User: A lone tryptophan sits in the site where this minibinder meets its target, a nucleotidyltransferase domain-containing protein from Eubacteriales.

Target: MEKIIEYIKQKYNPLSIILYGSYANGTNNLNSDFDALVISYDHEQFHDTSFVNDIQLDVFVYPASYFDGEFDCNNFIQIFDGKIIVDNEERGKTLQMKVLSYLQNRPQKQKQKWMQMSIGASRCLHE

Starting binder: SLSKSERALDRLMKKIMRAFEKLARYRKRLRKLSPSAKRKRLLAEVKEKMIKTFERMQKLMDTVF

Modelled complex:
Amino acid sequence: MEKIIEYIKQKYNPLSIILYGSYANGTNNLNSDFDALVISYDHEQFHDTSFVNDIQLDVFVYPASYFDGEFDCNNFIQIFDGKIIVDNEERGKTLQMKVLSYLQNRPQKQKQKWMQMSIGASRCLHE
Amino acid sequence: SLSKSERALDRLMKKIMRAFEKLARYRKRLRKLSPSAKRKRLLAEVKEKMIKTFERMQKLMDTVF
């Protein structure tokens, strides 16, 4: 993981690095993608899918100016429980808080479906 | 019909559930092995990962509802 973070720091001049998915919660294995959202001081929007240190990247890079205007929070909901590794000017924290606020008070259409999935997962976990 | 927000949430929940199911399939394979110290350690590790993935599912539900 440290080599990937150094690669990101050297290539993208990050204000913030937000990890999510398996590397953020420690459930990763040898085949897991490295998922991150990078807020850059100056790099244009880019999706880095390179292999670095034998790990597949799935890294989304945005310039900080992207978040100064109106943007679609649906593209960032995956960071709701993300781990913020680098956070200059609290830009990562600010984005995460906007995502969390956006997710609250959502329509309830999925509630029963997701509750059934959760019940099934709980049973499976305790078998 | 589902909105753009609802579809994005369903995709995220599907990803979490698929990760949980992969761990459950791995646990099933481990359970078929003969008992050993290595098997015991790997079963404890997969259980911990399943708990964390389930907690992420619950956290998303608690955030949305």
């Amino acid at each position: 993981m440290e080599k990937i973070i150094e690669y990101i720091k050297q290539k993208y001049n990050p204000l913030s690095i937000i990890l999510y998915g398996s590397y953020a919660n420690g459930t990763n294995n040898l085949n897991s993608d490295f998922d991150a959202l990078v807020i850059s001081y100056d790099h244009e929007q880019f999706h880095d899918t390179s292999f670095v240190n034998d790990i597949q990247l799935d890294v989304f890079v945005y310039p900080a100016s992207y978040f100064d205007g109106e943007f679609d929070c649906n593209n960032f909901i995956q960071i709701f429980d993300g781990k913020i590794i680098v956070d200059n000017e609290e830009r990562g924290k600010t984005l995460q808080m906007k995502v969390l606020s956006y997710l609250q008070n959502r329509p309830q259409k999925q509630k029963q479906k997701w509750m059934q999935m959760s019940i099934g997962a709980s049973r499976c976990l305790h078998e | 019909s589902l909105s753009k927000s609802e579809r994005a949430l369903d995709r995220l929940m599907k990803k979490i559930m698929r990760a949980f199911e992969k761990l459950a399939r791995y646990r099933k394979r481990l359970r078929k092995l003969s008992p050993s110290a290595k098997r015991k350690r790997l079963l404890a590790e997969v259980k911990e990962k399943m708990i964390k993935t389930f907690e992420r599912m619950q956290k998303l539900m608690d955030t949305v509802f």

How does the binder engage it?

Reply: Two binder helices surround that tryptophan, W114, with L9, M13, L60 and M61, and also cover target patches around F80 and L125. All structures and binding effects here are predictions, not measurements.

User: With that design as the baseline, what does mutating the binder from E to H at position 6 do?

Reply: The mutant ranks about the same. Histidine gives up a salt bridge with the target's K109 but stays against K109 and Q110 and hydrogen-bonds to the P107 backbone, perhaps an even trade. The baseline stays.

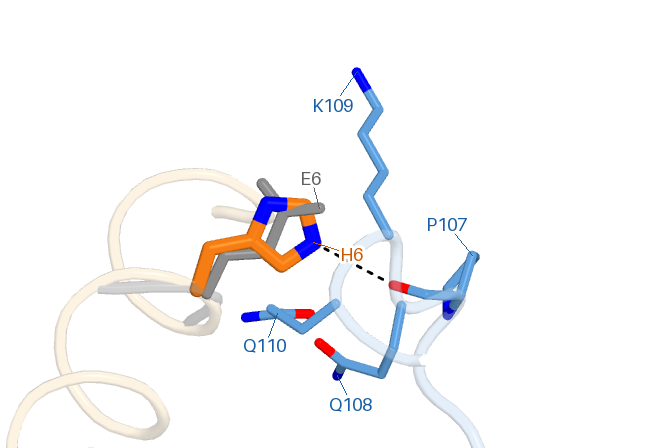
E to H at position 6, with the old side chain gray, the new one orange and target residues P107 to Q110 blue. Here and below, any dashes link polar atoms that lie close in one sampled model; some don't hold up in repeat predictions, and the text doesn't count them.

User: And F to Y at position 65?

Reply: Predicted binding is essentially unchanged, so F65 stays. Either aromatic ring lies against the target's K111 and W114, while the neighboring contacts shift from Q108 and Q110 to K109.

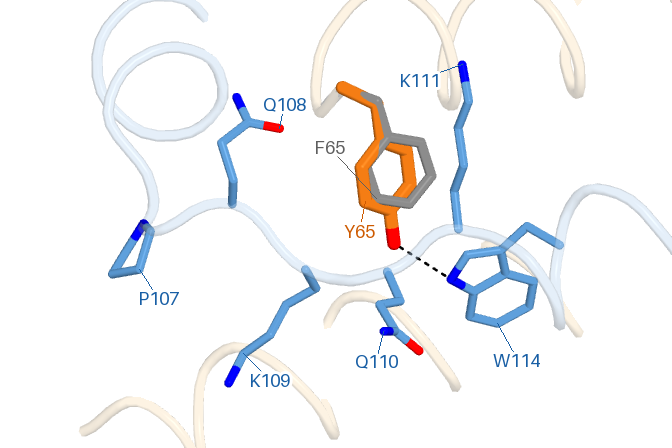
F to Y at position 65, beside target residues K109, K111 and W114.

User: What about K to M at position 14?

Reply: This is predicted to improve binding. Lysine has no lasting contact with the target, whereas methionine rests on its M117, which the binder's M13 stops touching. An uncharged, flexible side chain probably suits that nonpolar neighbor better. This mutant becomes the baseline.

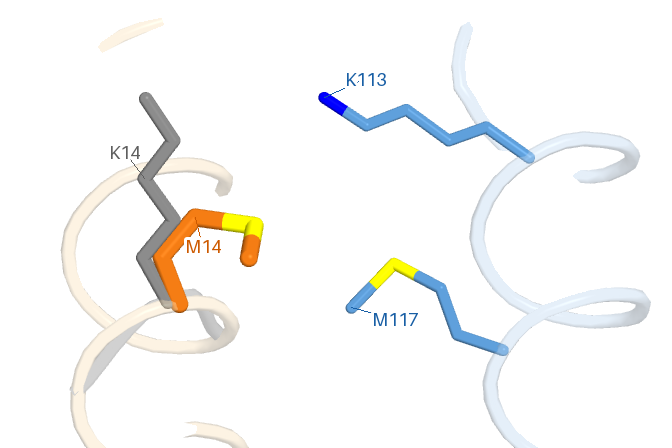
K to M at position 14, with target residues K113 and M117.

User: How does F to M at position 20 fare?

Reply: It ranks lower, and F20 is kept. The ring spans the target's A121, C124 and L125, but methionine only grazes A121. The patch seems to need a broad hydrophobic surface, and new contacts elsewhere do not make up the loss.

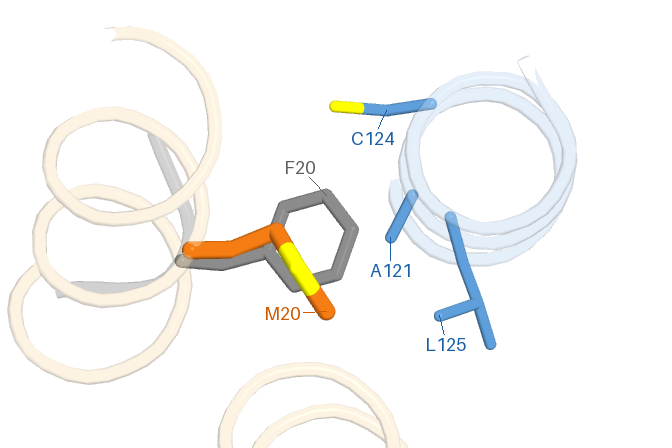
F to M at position 20, near target residues A121, C124 and L125.

User: What happens with F to V at position 65?

Reply: The ranking hardly moves. Valine leaves the target's Q108, K111 and W114 for N105 and R106, while the nearby binder backbone gains hydrogen bonds to target K111. The binder's tail appears able to settle in different ways. The baseline stands.

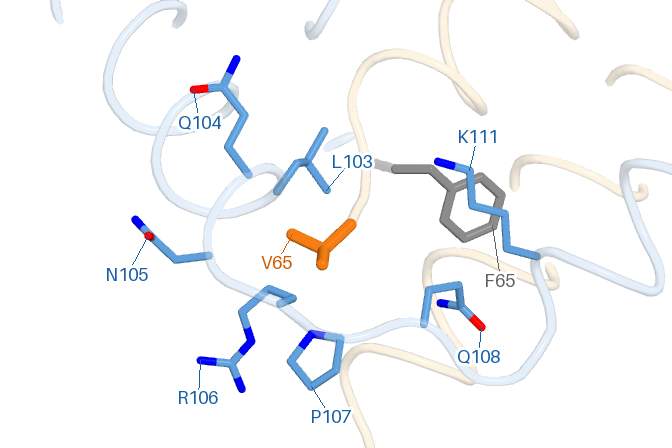
F to V at position 65, with target residues including N105, R106 and K111.

User: And K to R at position 47, in the second helix?

Reply: It ranks level with the baseline and is not adopted. Lysine just brushes the target's L125, and arginine hydrogen-bonds to that residue's backbone. Such a bond may gain little because it must compete with water.

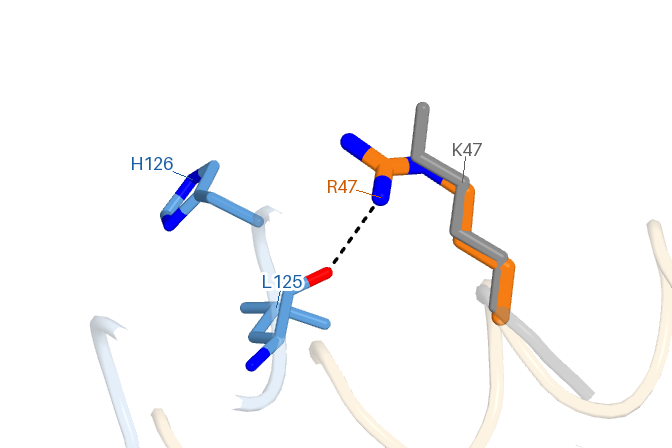
K to R at position 47, beside target residues L125 and H126.

User: What does L to S at position 60 do?

Reply: It is predicted to impair binding severely. Leucine lies against both F80 and W114 of the target, while serine reaches only F80. The binder's R56 also loses its hold on target Q78 and F80. A small polar group probably leaves the space between the aromatic rings poorly filled. L60 stays.

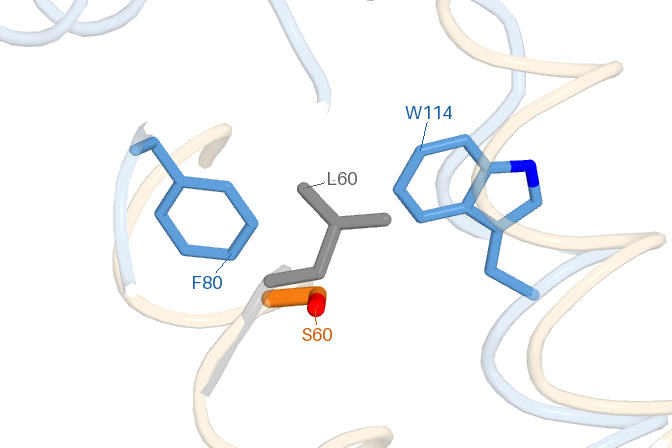
L to S at position 60, with target residues F80 and W114.

User: How about E to D at position 6?

Reply: The mutant ranks lower and is dropped. Aspartate gains a salt bridge with the target's R106, but loses glutamate's contact with Q110 and its hydrogen bond to the K109 backbone. The binder's S1 loses its bond to K109 too. Since histidine is tolerated here, reach along this target loop may matter more than charge.

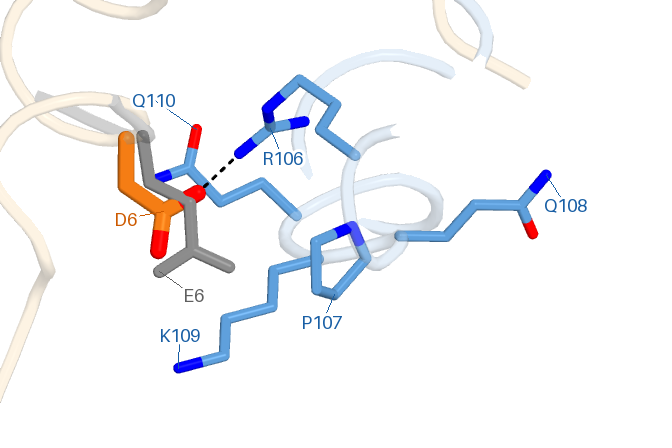
E to D at position 6, along target residues R106 to Q110.

User: And K to R at position 49?

Reply: This mutation is predicted to impair binding, so K49 remains. Both side chains touch the target's T27 and hydrogen-bond to the N28 backbone, so the contacts do not explain the difference.

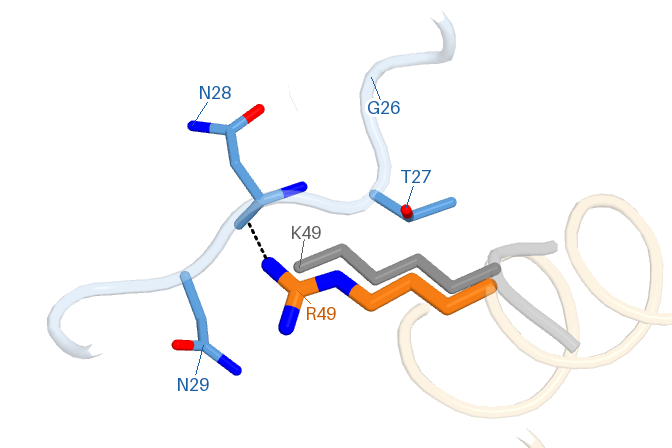
K to R at position 49, near target residues T27 and N28.

User: What comes of R to H at position 56?

Reply: Predicted binding holds steady, and the baseline stays. Histidine keeps contact with the target's F80, replaces the D81 salt bridge with a hydrogen bond, and loses the bond to the Q78 backbone. The binder's T63 now meets F80, which may help compensate.

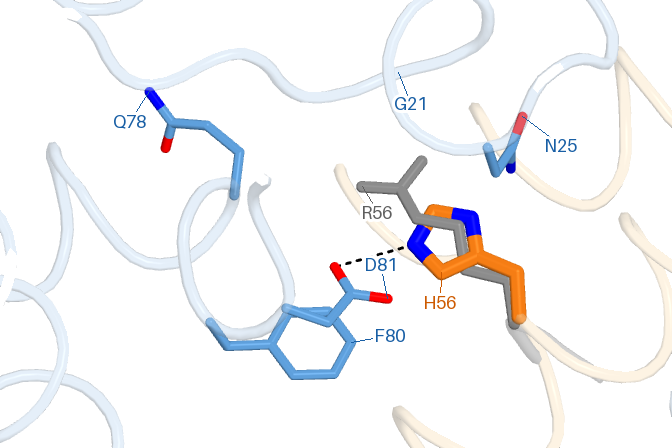
R to H at position 56, with target residues including Q78, F80 and D81.

User: What about L to Q at position 12, in the first helix?

Reply: It ranks about even, so L12 stays. Leucine touches the target's I77, Q78 and F80. Glutamine keeps I77 and Q78, while the binder's I16 picks up F80, possibly covering for it.

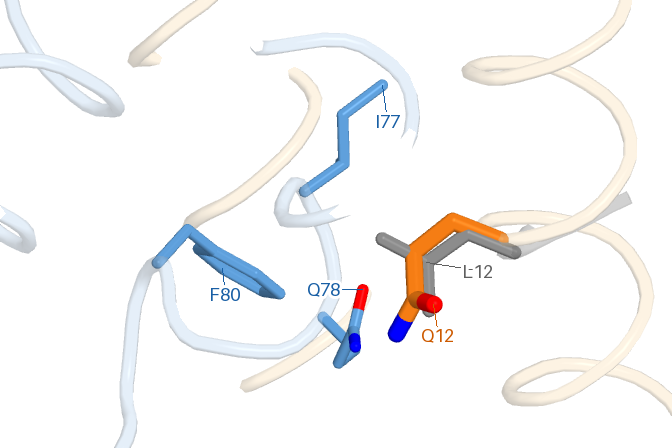
L to Q at position 12, beside target residues I77, Q78 and F80.

User: And L to R at position 12?

Reply: That mutant ranks far lower and is discarded. Arginine keeps the target's F80 and forms a salt bridge with D81, but leaves I77 and Q78. The salt bridge from binder K4 to target D72 also disappears. Accommodating a long, charged side chain may pull this helix out of position.

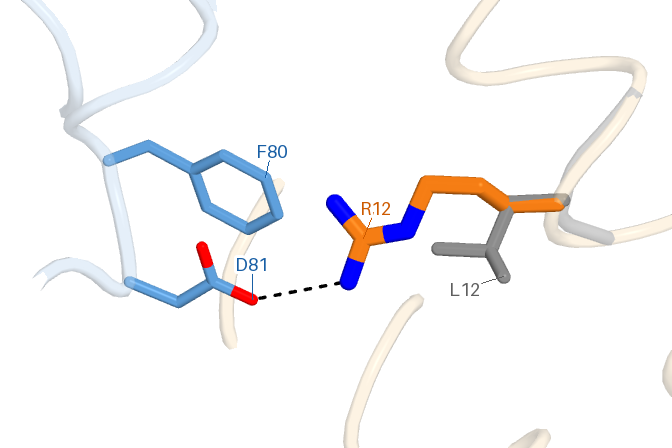
L to R at position 12, with the old binder overlaid on the new pose near target residues F80 and D81.

User: What about L to I at position 12?

Reply: It is predicted to impair binding greatly, and leucine is retained. Isoleucine keeps the target's I77 and Q78 and loses F80, but so does the tolerated glutamine, so that loss alone is no explanation. Here binder I16 does not take over F80, and binder A8 loses target N74. Branching next to the backbone may fit this spot poorly.

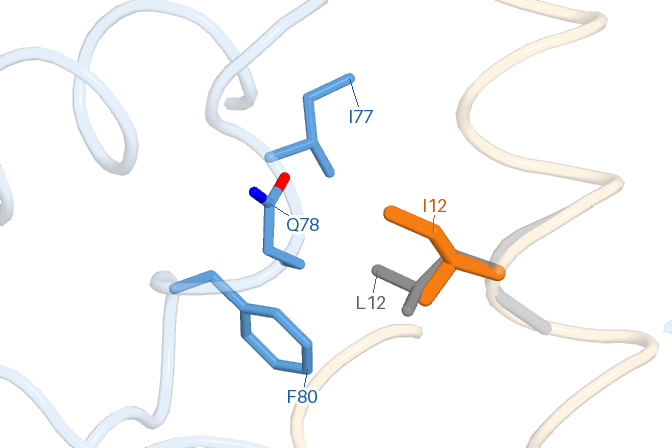
L to I at position 12, with target residues I77, Q78 and F80.

User: How does L to Y at position 9 do?

Reply: There is no appreciable change in rank. Tyrosine stays on the target's W114 and exchanges I77 and L103 for Q108, suggesting some freedom in how the tryptophan is covered. The baseline keeps L9.

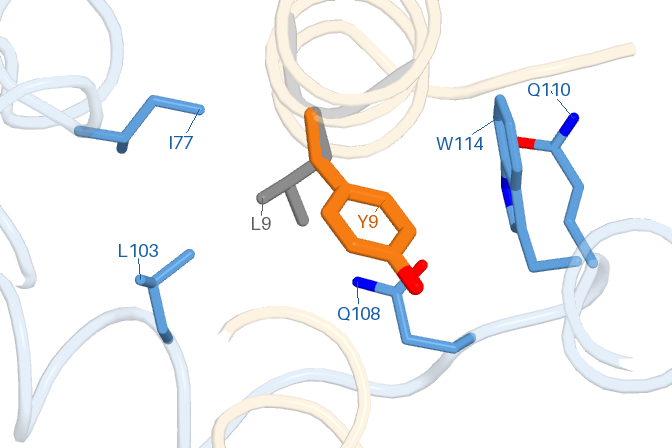
L to Y at position 9, among target residues I77, L103, Q108 and W114.

User: And I to T at position 51?

Reply: The two rank alike, so I51 stays. Isoleucine sits against the target's L125, which threonine scarcely reaches. The binder's F20 and M50 also cover L125, perhaps making this contact dispensable.

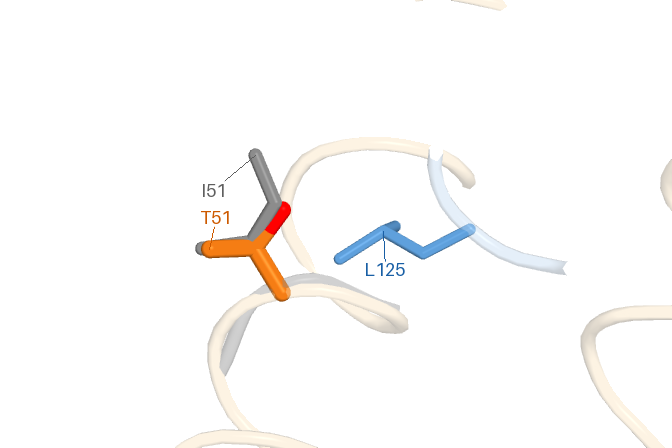
I to T at position 51, beside target residue L125.

User: What does T to I at position 63 do?

Reply: It ranks higher. Threonine touches only the target's L103, whereas isoleucine reaches F80, L103 and Q104. Replacing a hydroxyl with more hydrocarbon probably fills this largely nonpolar patch better, though contacts also shift elsewhere. The mutation joins M14 in the new baseline.

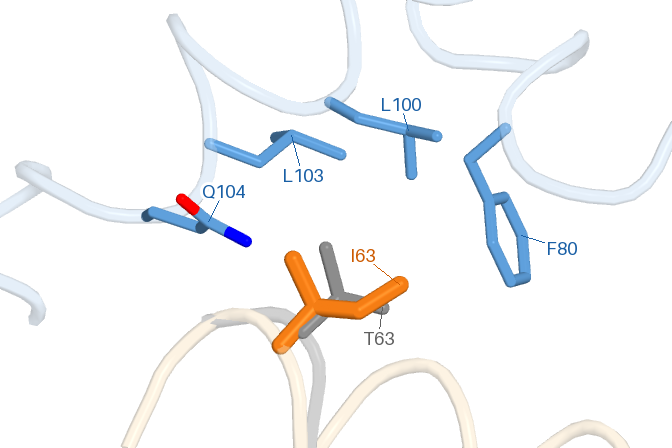
T to I at position 63, with target residues F80, L100, L103 and Q104.

User: How about F to H at position 54?

Reply: Predicted binding is much the same, and F54 stays. Histidine keeps a ring against the target's A121 and S122, reaches L125 and hydrogen-bonds to S118. The binder's Q58 loses its own bond to S118, which may cancel the gain.

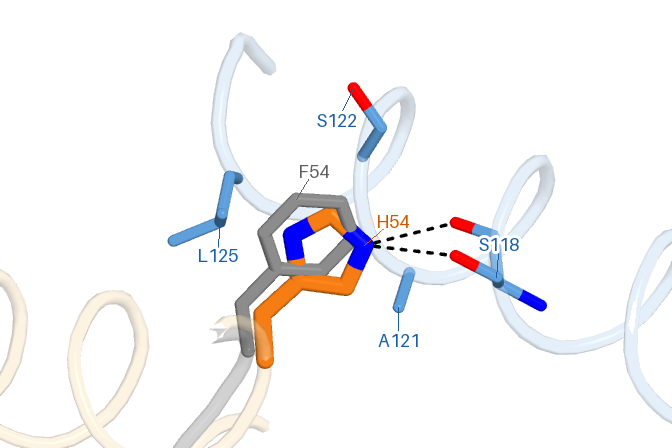
F to H at position 54, near target residues S118, A121, S122 and L125.

User: And L to P at position 2?

Reply: Proline is predicted to impair binding, so L2 is kept. In this baseline, leucine extends from the binder's opening loop onto the target's K109 and Q110. Proline makes no persistent contact, probably because its compact ring has less reach and restricts the backbone.

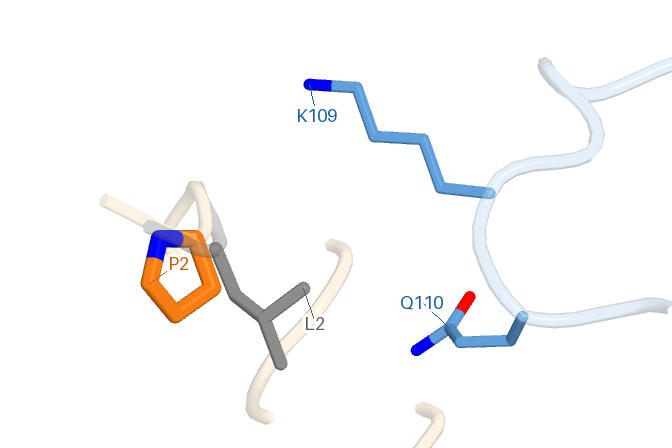
L to P at position 2, with target residues K109 and Q110.

User: Which design comes out best overall?

Reply: The one carrying K to M at position 14 and T to I at position 63. It ranks far higher than the start, and its interface is predicted with confidence.

Final binder: SLSKSERALDRLMMKIMRAFEKLARYRKRLRKLSPSAKRKRLLAEVKEKMIKTFERMQKLMDIVF

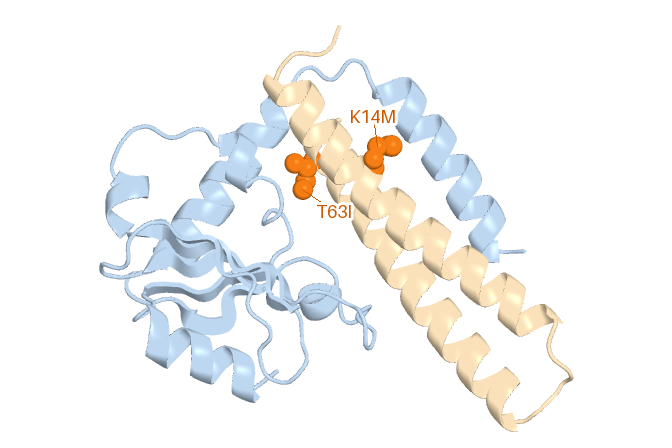
The final complex, with the target pale blue, the binder pale orange and its changed side chains, M14 and I63, as orange spheres.

User: What does this target want from a binder?

Reply: The predictions favor nonpolar side chains shaped to the patches around its W114. On the binder, that means methionine at 14 against target M117, isoleucine at 63 against target F80 and L103, leucine at 60 beside F80, and phenylalanine at 20 across target A121, C124 and L125. Position 12 accepts leucine or glutamine. At the edges, they favor leucine at 2 and glutamate or histidine at 6 along the target's K109 loop, and lysine at 49 by target T27.

Binder positions 9, 47, 51, 54, 56 and 65 tolerate the replacements tried, and an extra hydrogen bond or salt bridge does not reliably raise the rank. The predictions weigh most heavily against serine at 60 and arginine or isoleucine at 12, and also disfavor methionine at 20, aspartate at 6, arginine at 49 and proline at 2.